Scientist: The target is maltose acetyltransferase from Corynebacterium, possibly just one domain of it: MIASAGWEIAHPIVVGKQAWLGAGVIVLPGVTIGERAVIGAGSVVTHDIPDDTIAYGNPARVIRTANPHTTYEL

The starting nanobody, numbered sequentially like the target, is: QVQLAETGGGLVQPGGARTLSCAASESVSSILILGWYRQAPGKPRELVAEIWIYGTENYGDSLKGRFTISRDNAANTVNLQMNNLAPEDTALYYCNAENFYGGRLAEYWGQGTQVTVSS

Colleague: Every structure here is a model, so each effect on binding is a prediction rather than a measurement.

Scientist: What do the binder swaps p.Ile33Trp in CDR1 and p.Trp52Asn in CDR2 do?

Colleague: The variant ranks lower than the start. Binder Ile33 originally rests against target Ile54 and Arg64, while binder Trp52 covers target residues 52–54 and 64–66. Losing that broad ring or crowding position 33 could be costly, but no reliable pose emerges to tell us.

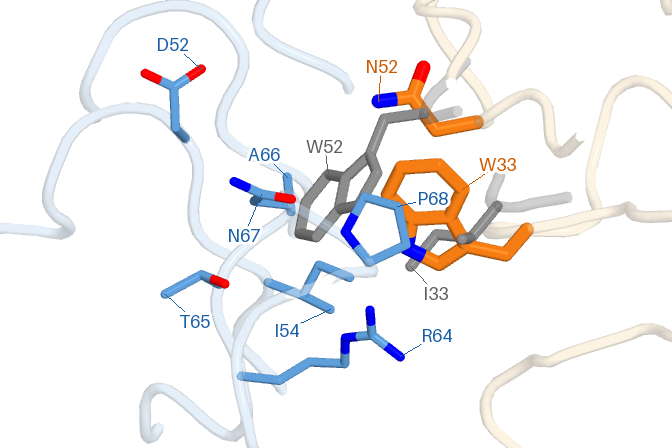
Binder p.Trp52Asn and p.Ile33Trp near target Ile54 and Arg64, with old side chains gray, new ones orange and target residues blue. In every panel, a dashed line is a polar contact in that particular model; the discussion ignores those that don't recur across predictions.

Scientist: And p.Glu50Pro, p.Tyr54His and p.Phe100Leu together?

Colleague: They are expected to hurt. Proline cannot keep binder Glu50's salt bridge to target Arg64, and the other swaps shrink rings that touch target Trp20. The pose is again uncertain, so blame cannot be assigned.

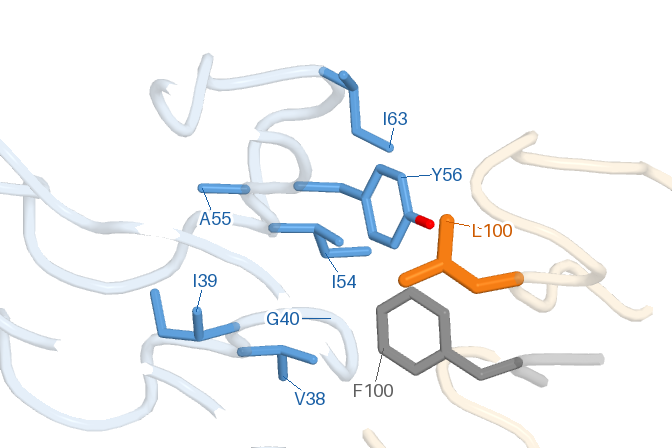
Binder p.Phe100Leu near target Val38, Gly40 and Ile54.

Scientist: What about p.Tyr54Thr alone, in CDR2?

Colleague: It is predicted to bind far better and becomes the incumbent. The tyrosine lies against target Gln18, Trp20 and Arg36. Threonine still touches Arg36 and hydrogen-bonds to its backbone, while binder Leu32 gains contact with target Trp20. A short side chain with a hydroxyl probably lets the loop sit closer.

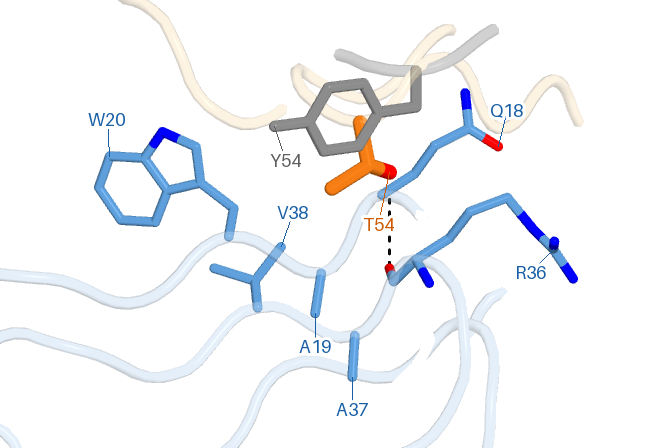
Binder p.Tyr54Thr near target Gln18, Trp20 and Arg36.

Scientist: Next door, how does p.Ile53Tyr fare?

Colleague: Predicted affinity decreases sharply. Binder Ile53 leans on target Trp20, whereas tyrosine meets target Val38 and hydrogen-bonds to the backbone of target Gln18. Binder Thr54 loses its hydrogen bond, suggesting that the larger ring displaces the loop.

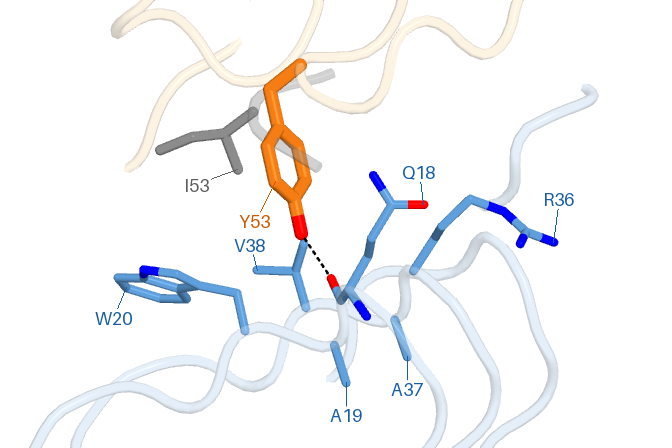
Binder p.Ile53Tyr near target Gln18, Trp20 and Val38.

Scientist: Suppose we combine p.Ile33Val, p.Glu57Ile and p.Asn58Lys?

Colleague: That ranks about level, so the incumbent stays. Binder Val33 only grazes target Ile54 and Arg64, and position 57 has no lasting contact either way. Binder Lys58 trades asparagine's hydrogen bond to the target Ala66 backbone for contact with target Pro68.

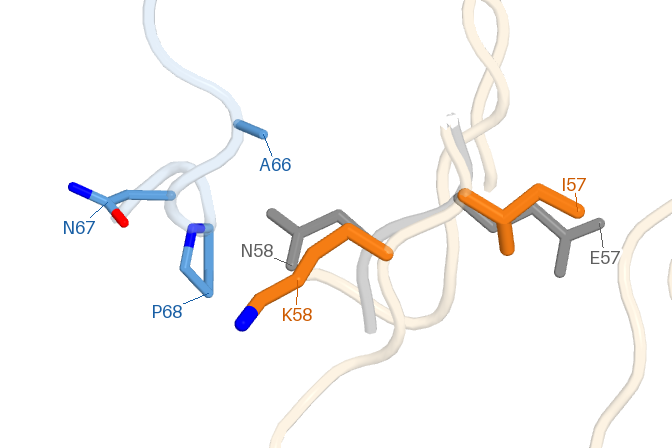
Binder p.Asn58Lys and p.Glu57Ile with target Ala66, Asn67 and Pro68.

Scientist: How about p.Glu50Tyr with p.Asn58Phe, both in CDR2?

Colleague: The pair is predicted to bind worse. Binder Tyr50 hydrogen-bonds to the target Ala66 backbone but gives up the salt bridge to target Arg64. Binder Phe58 touches Ala66 without asparagine's hydrogen bond. The rings apparently fail to repay the polar contacts lost.

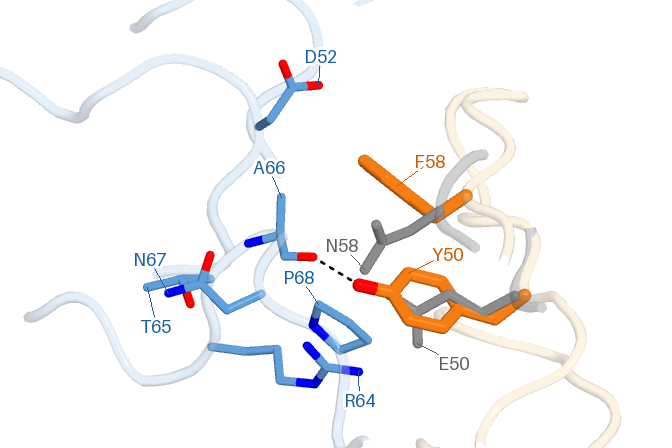
Binder p.Glu50Tyr and p.Asn58Phe near target Arg64, Ala66 and Pro68.

Scientist: What happens with p.Glu98Val in CDR3?

Colleague: It ranks lower. Binder Glu98 also forms a salt bridge with target Arg64, which valine scarcely reaches. Binder Thr54's hydrogen bond disappears too, so the charge pair may help hold the wider interface in place.

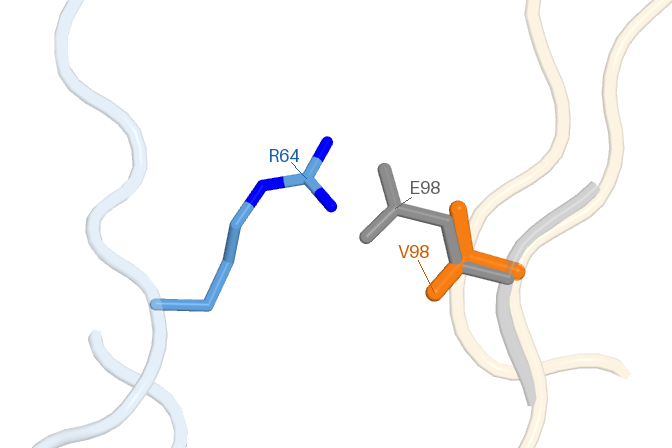
Binder p.Glu98Val beside target Arg64.

Scientist: And p.Ile33Arg in CDR1?

Colleague: That is expected to hurt badly. In place of isoleucine's nonpolar contact with target Ile54 and Arg64, it puts a positive charge close to Arg64, and binder Glu50's salt bridge is lost. Repulsion is the likely cause.

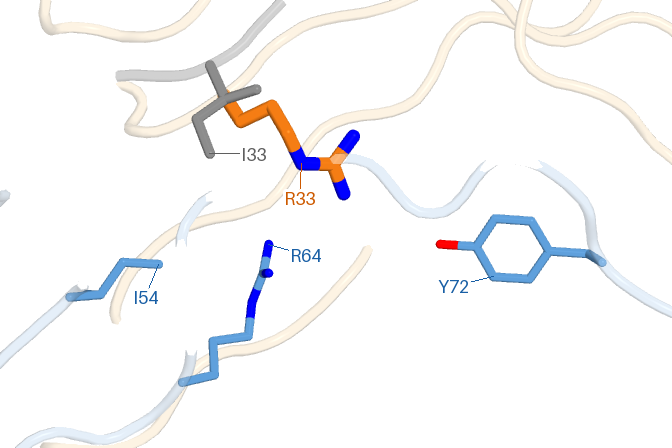
Binder p.Ile33Arg near target Ile54 and Arg64.

Scientist: What comes of p.Trp52Ile plus p.Glu98Thr?

Colleague: Predicted affinity decreases greatly. The swaps remove the binder's broad tryptophan surface and an acidic partner of target Arg64. Both losses plausibly matter, though there is no trustworthy pose to inspect.

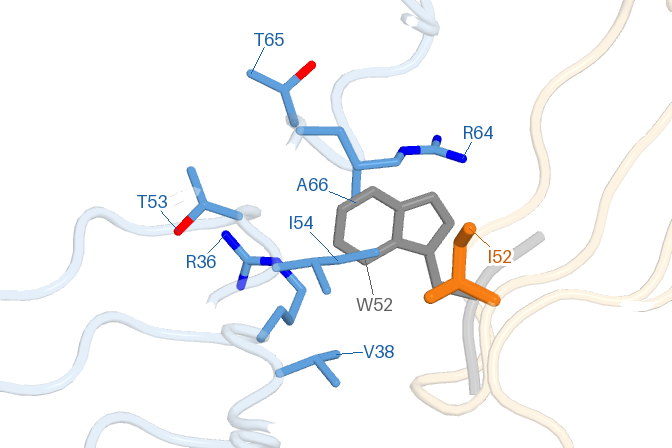
Binder p.Trp52Ile near target Thr53, Ile54 and Arg64.

Scientist: Take p.Leu32Asn, p.Ile33Val and p.Asn58Lys together. What then?

Colleague: This variant ranks higher, and all three swaps enter the incumbent. The pose shifts. Binder Asn32 keeps leucine's contact with target Trp20 but leaves target Val38, which binder Trp52 and Ile53 now touch. Binder Val33 makes only light contact, and binder Lys58 hydrogen-bonds to the backbone of target Thr65 instead of Ala66. Binder Phe100 gains a backbone hydrogen bond with target Ala41. The new seating may explain the gain, but no swap is isolated.

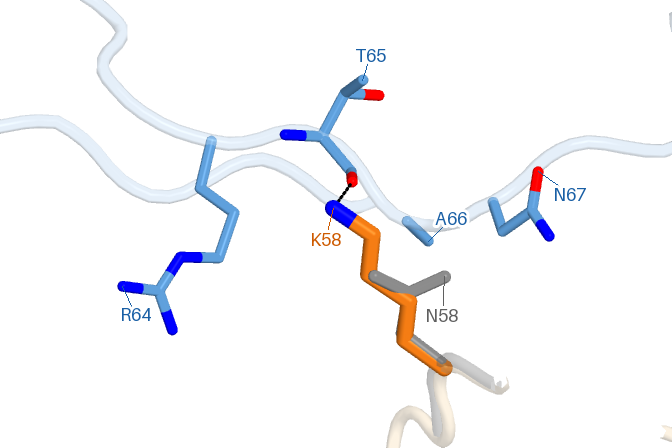
Binder p.Asn58Lys near target Thr65 and Ala66, with the old binder laid onto the new pose.

Scientist: From there, what do p.Thr56Trp and p.Lys58Met do in CDR2?

Colleague: They are predicted to bind much worse. Binder Thr56 hydrogen-bonds to target Asp52, and binder Lys58 to target Thr65. Their replacements offer only packing, around target Asp52, Ala66 and Pro68. The pose moves and loses the bond to target Ala41, suggesting that this edge suits polar side chains.

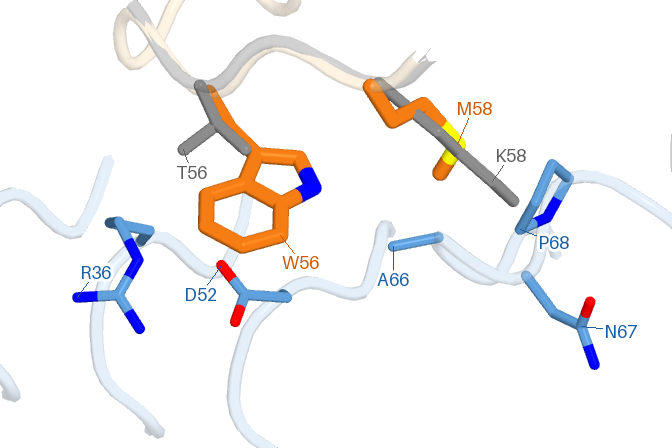
Binder p.Lys58Met and p.Thr56Trp near target Asp52, Ala66 and Pro68, with the old binder laid onto the new pose.

Scientist: How do p.Asn32His, p.Ile53Val and p.Glu98Gln compare?

Colleague: Together they rank far lower. Binder His32 adds contact with target Val38, and binder Val53 keeps isoleucine's partners, target Trp20 and Val38. Binder Gln98 reduces the salt bridge with target Arg64 to a hydrogen bond. The missing charge is a suspect, as with valine there, but the other swaps may contribute.

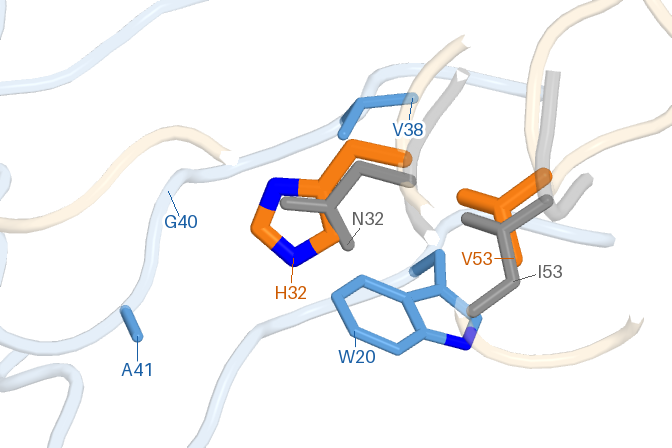
Binder p.Asn32His and p.Ile53Val near target Trp20 and Val38.

Scientist: What about p.Phe100Glu and p.Tyr101Val in CDR3?

Colleague: Predicted affinity decreases. Binder Phe100 nestles against target Ile54, Tyr56 and Ile63. In a shifted pose, glutamate retains only Tyr56 and loses the backbone bond to target Ala41. Binder Val101 drops tyrosine's faint contacts. A charge probably suits this hydrophobic patch poorly, though the swaps are not separated.

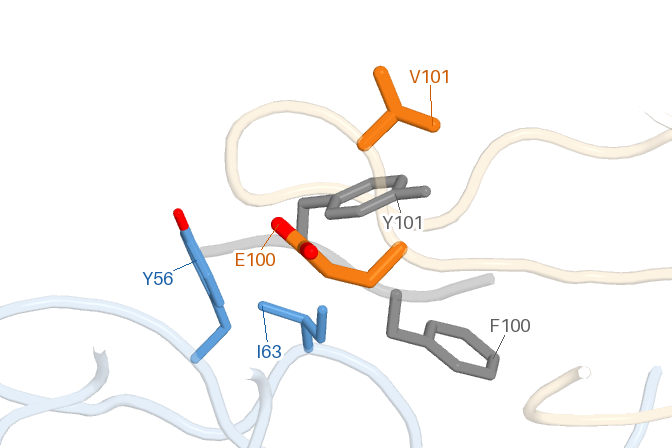
Binder p.Phe100Glu and p.Tyr101Val with target Tyr56 and Ile63, with the old binder laid onto the new pose.

Scientist: And p.Glu57Ile in CDR2 with p.Arg104Glu in CDR3?

Colleague: They are expected to help, and both join the incumbent. Binder Glu57 has no stable partner, but isoleucine lies against target Thr71 and Glu73 and forms a backbone hydrogen bond with Thr71. Binder Gly55 likewise bonds with Glu73. Binder position 104 merely brushes target Tyr56 either way. Removing an acid near target Glu73 may let the backbones pair, yet Ile57 makes no steady contact in the earlier variant, so it cannot take sole credit.

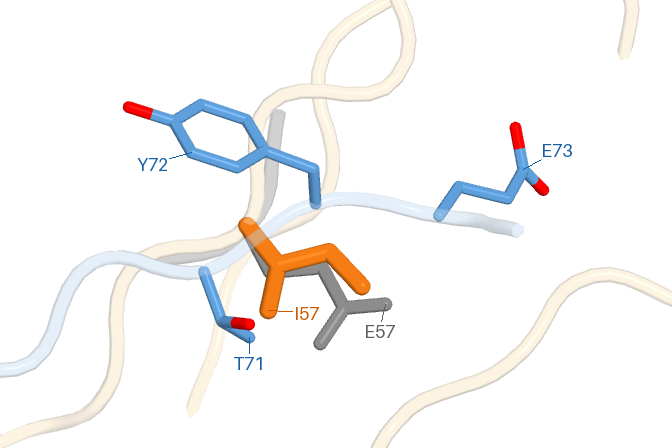
Binder p.Glu57Ile near target Thr71, Tyr72 and Glu73.

Scientist: What follows from p.Val33Thr and p.Gly103Leu?

Colleague: Predicted affinity is essentially unchanged, and neither is kept. Binder Thr33, like the similarly sized valine, skims target Ile54 and Arg64. Binder Leu103 loses glycine's slight contacts around target Tyr56. Both positions seem peripheral in this pose.

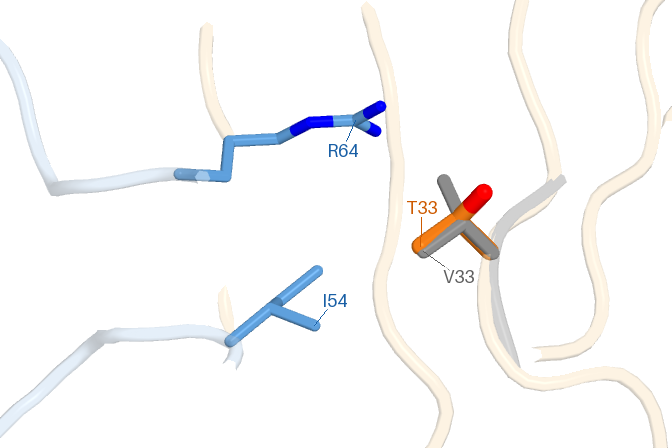
Binder p.Val33Thr near target Ile54 and Arg64.

Scientist: And p.Tyr59Leu in CDR2?

Colleague: It ranks about the same, leaving the incumbent in place. Leucine keeps the binder's backbone hydrogen bond to target Asn67, but loses tyrosine's packing on target Thr71 and the backbone bond with target His69. The contacts do not explain why that costs so little.

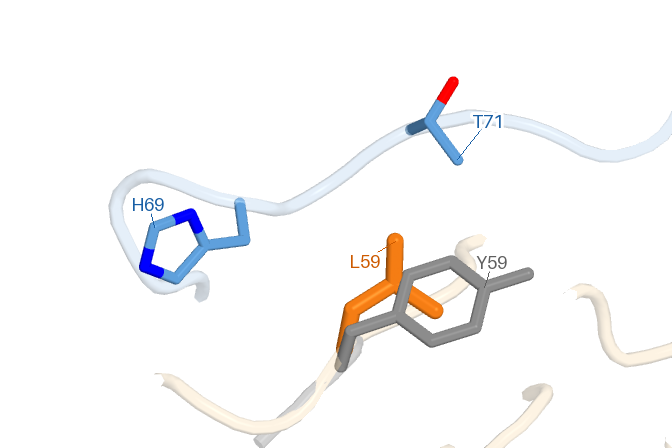
Binder p.Tyr59Leu near target His69 and Thr71.

Scientist: Which design comes out best overall?

Colleague: The one carrying p.Leu32Asn, p.Ile33Val, p.Tyr54Thr, p.Glu57Ile, p.Asn58Lys and p.Arg104Glu. It is predicted to bind far better than the start, with a confidently modeled interface: QVQLAETGGGLVQPGGARTLSCAASESVSSINVLGWYRQAPGKPRELVAEIWITGTIKYGDSLKGRFTISRDNAANTVNLQMNNLAPEDTALYYCNAENFYGGELAEYWGQGTQVTVSS

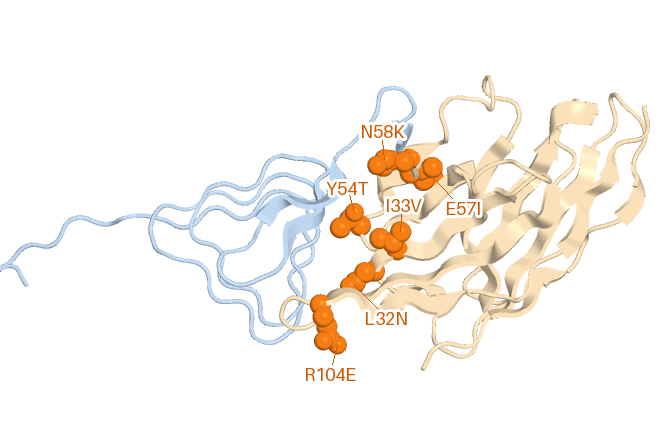
The final complex, with the target pale blue, the binder pale orange and side chains that differ from the start as orange spheres.

Scientist: So what does this target want from a binder?

Colleague: The predictions favor acids at binder positions 50 and 98, both paired with target Arg64. They favor broad hydrophobic rings at binder 52 and 100, around target Ile54, and a compact isoleucine at binder 53 against target Trp20 and Val38. Hydrogen-bonding side chains suit binder 54, 56 and 58, with threonine at 54 the clearest single gain. Binder Ile57 accompanies backbone pairing with the target's C-terminal stretch, while binder 33 tolerates small, uncharged residues.

They disfavor a positive charge at binder 33, tyrosine at 53 or 54, and removing either acidic partner of target Arg64. Replacing the rings at 52 and 100, or the polar groups at 56 and 58, also looks risky, although that evidence comes only from combined swaps.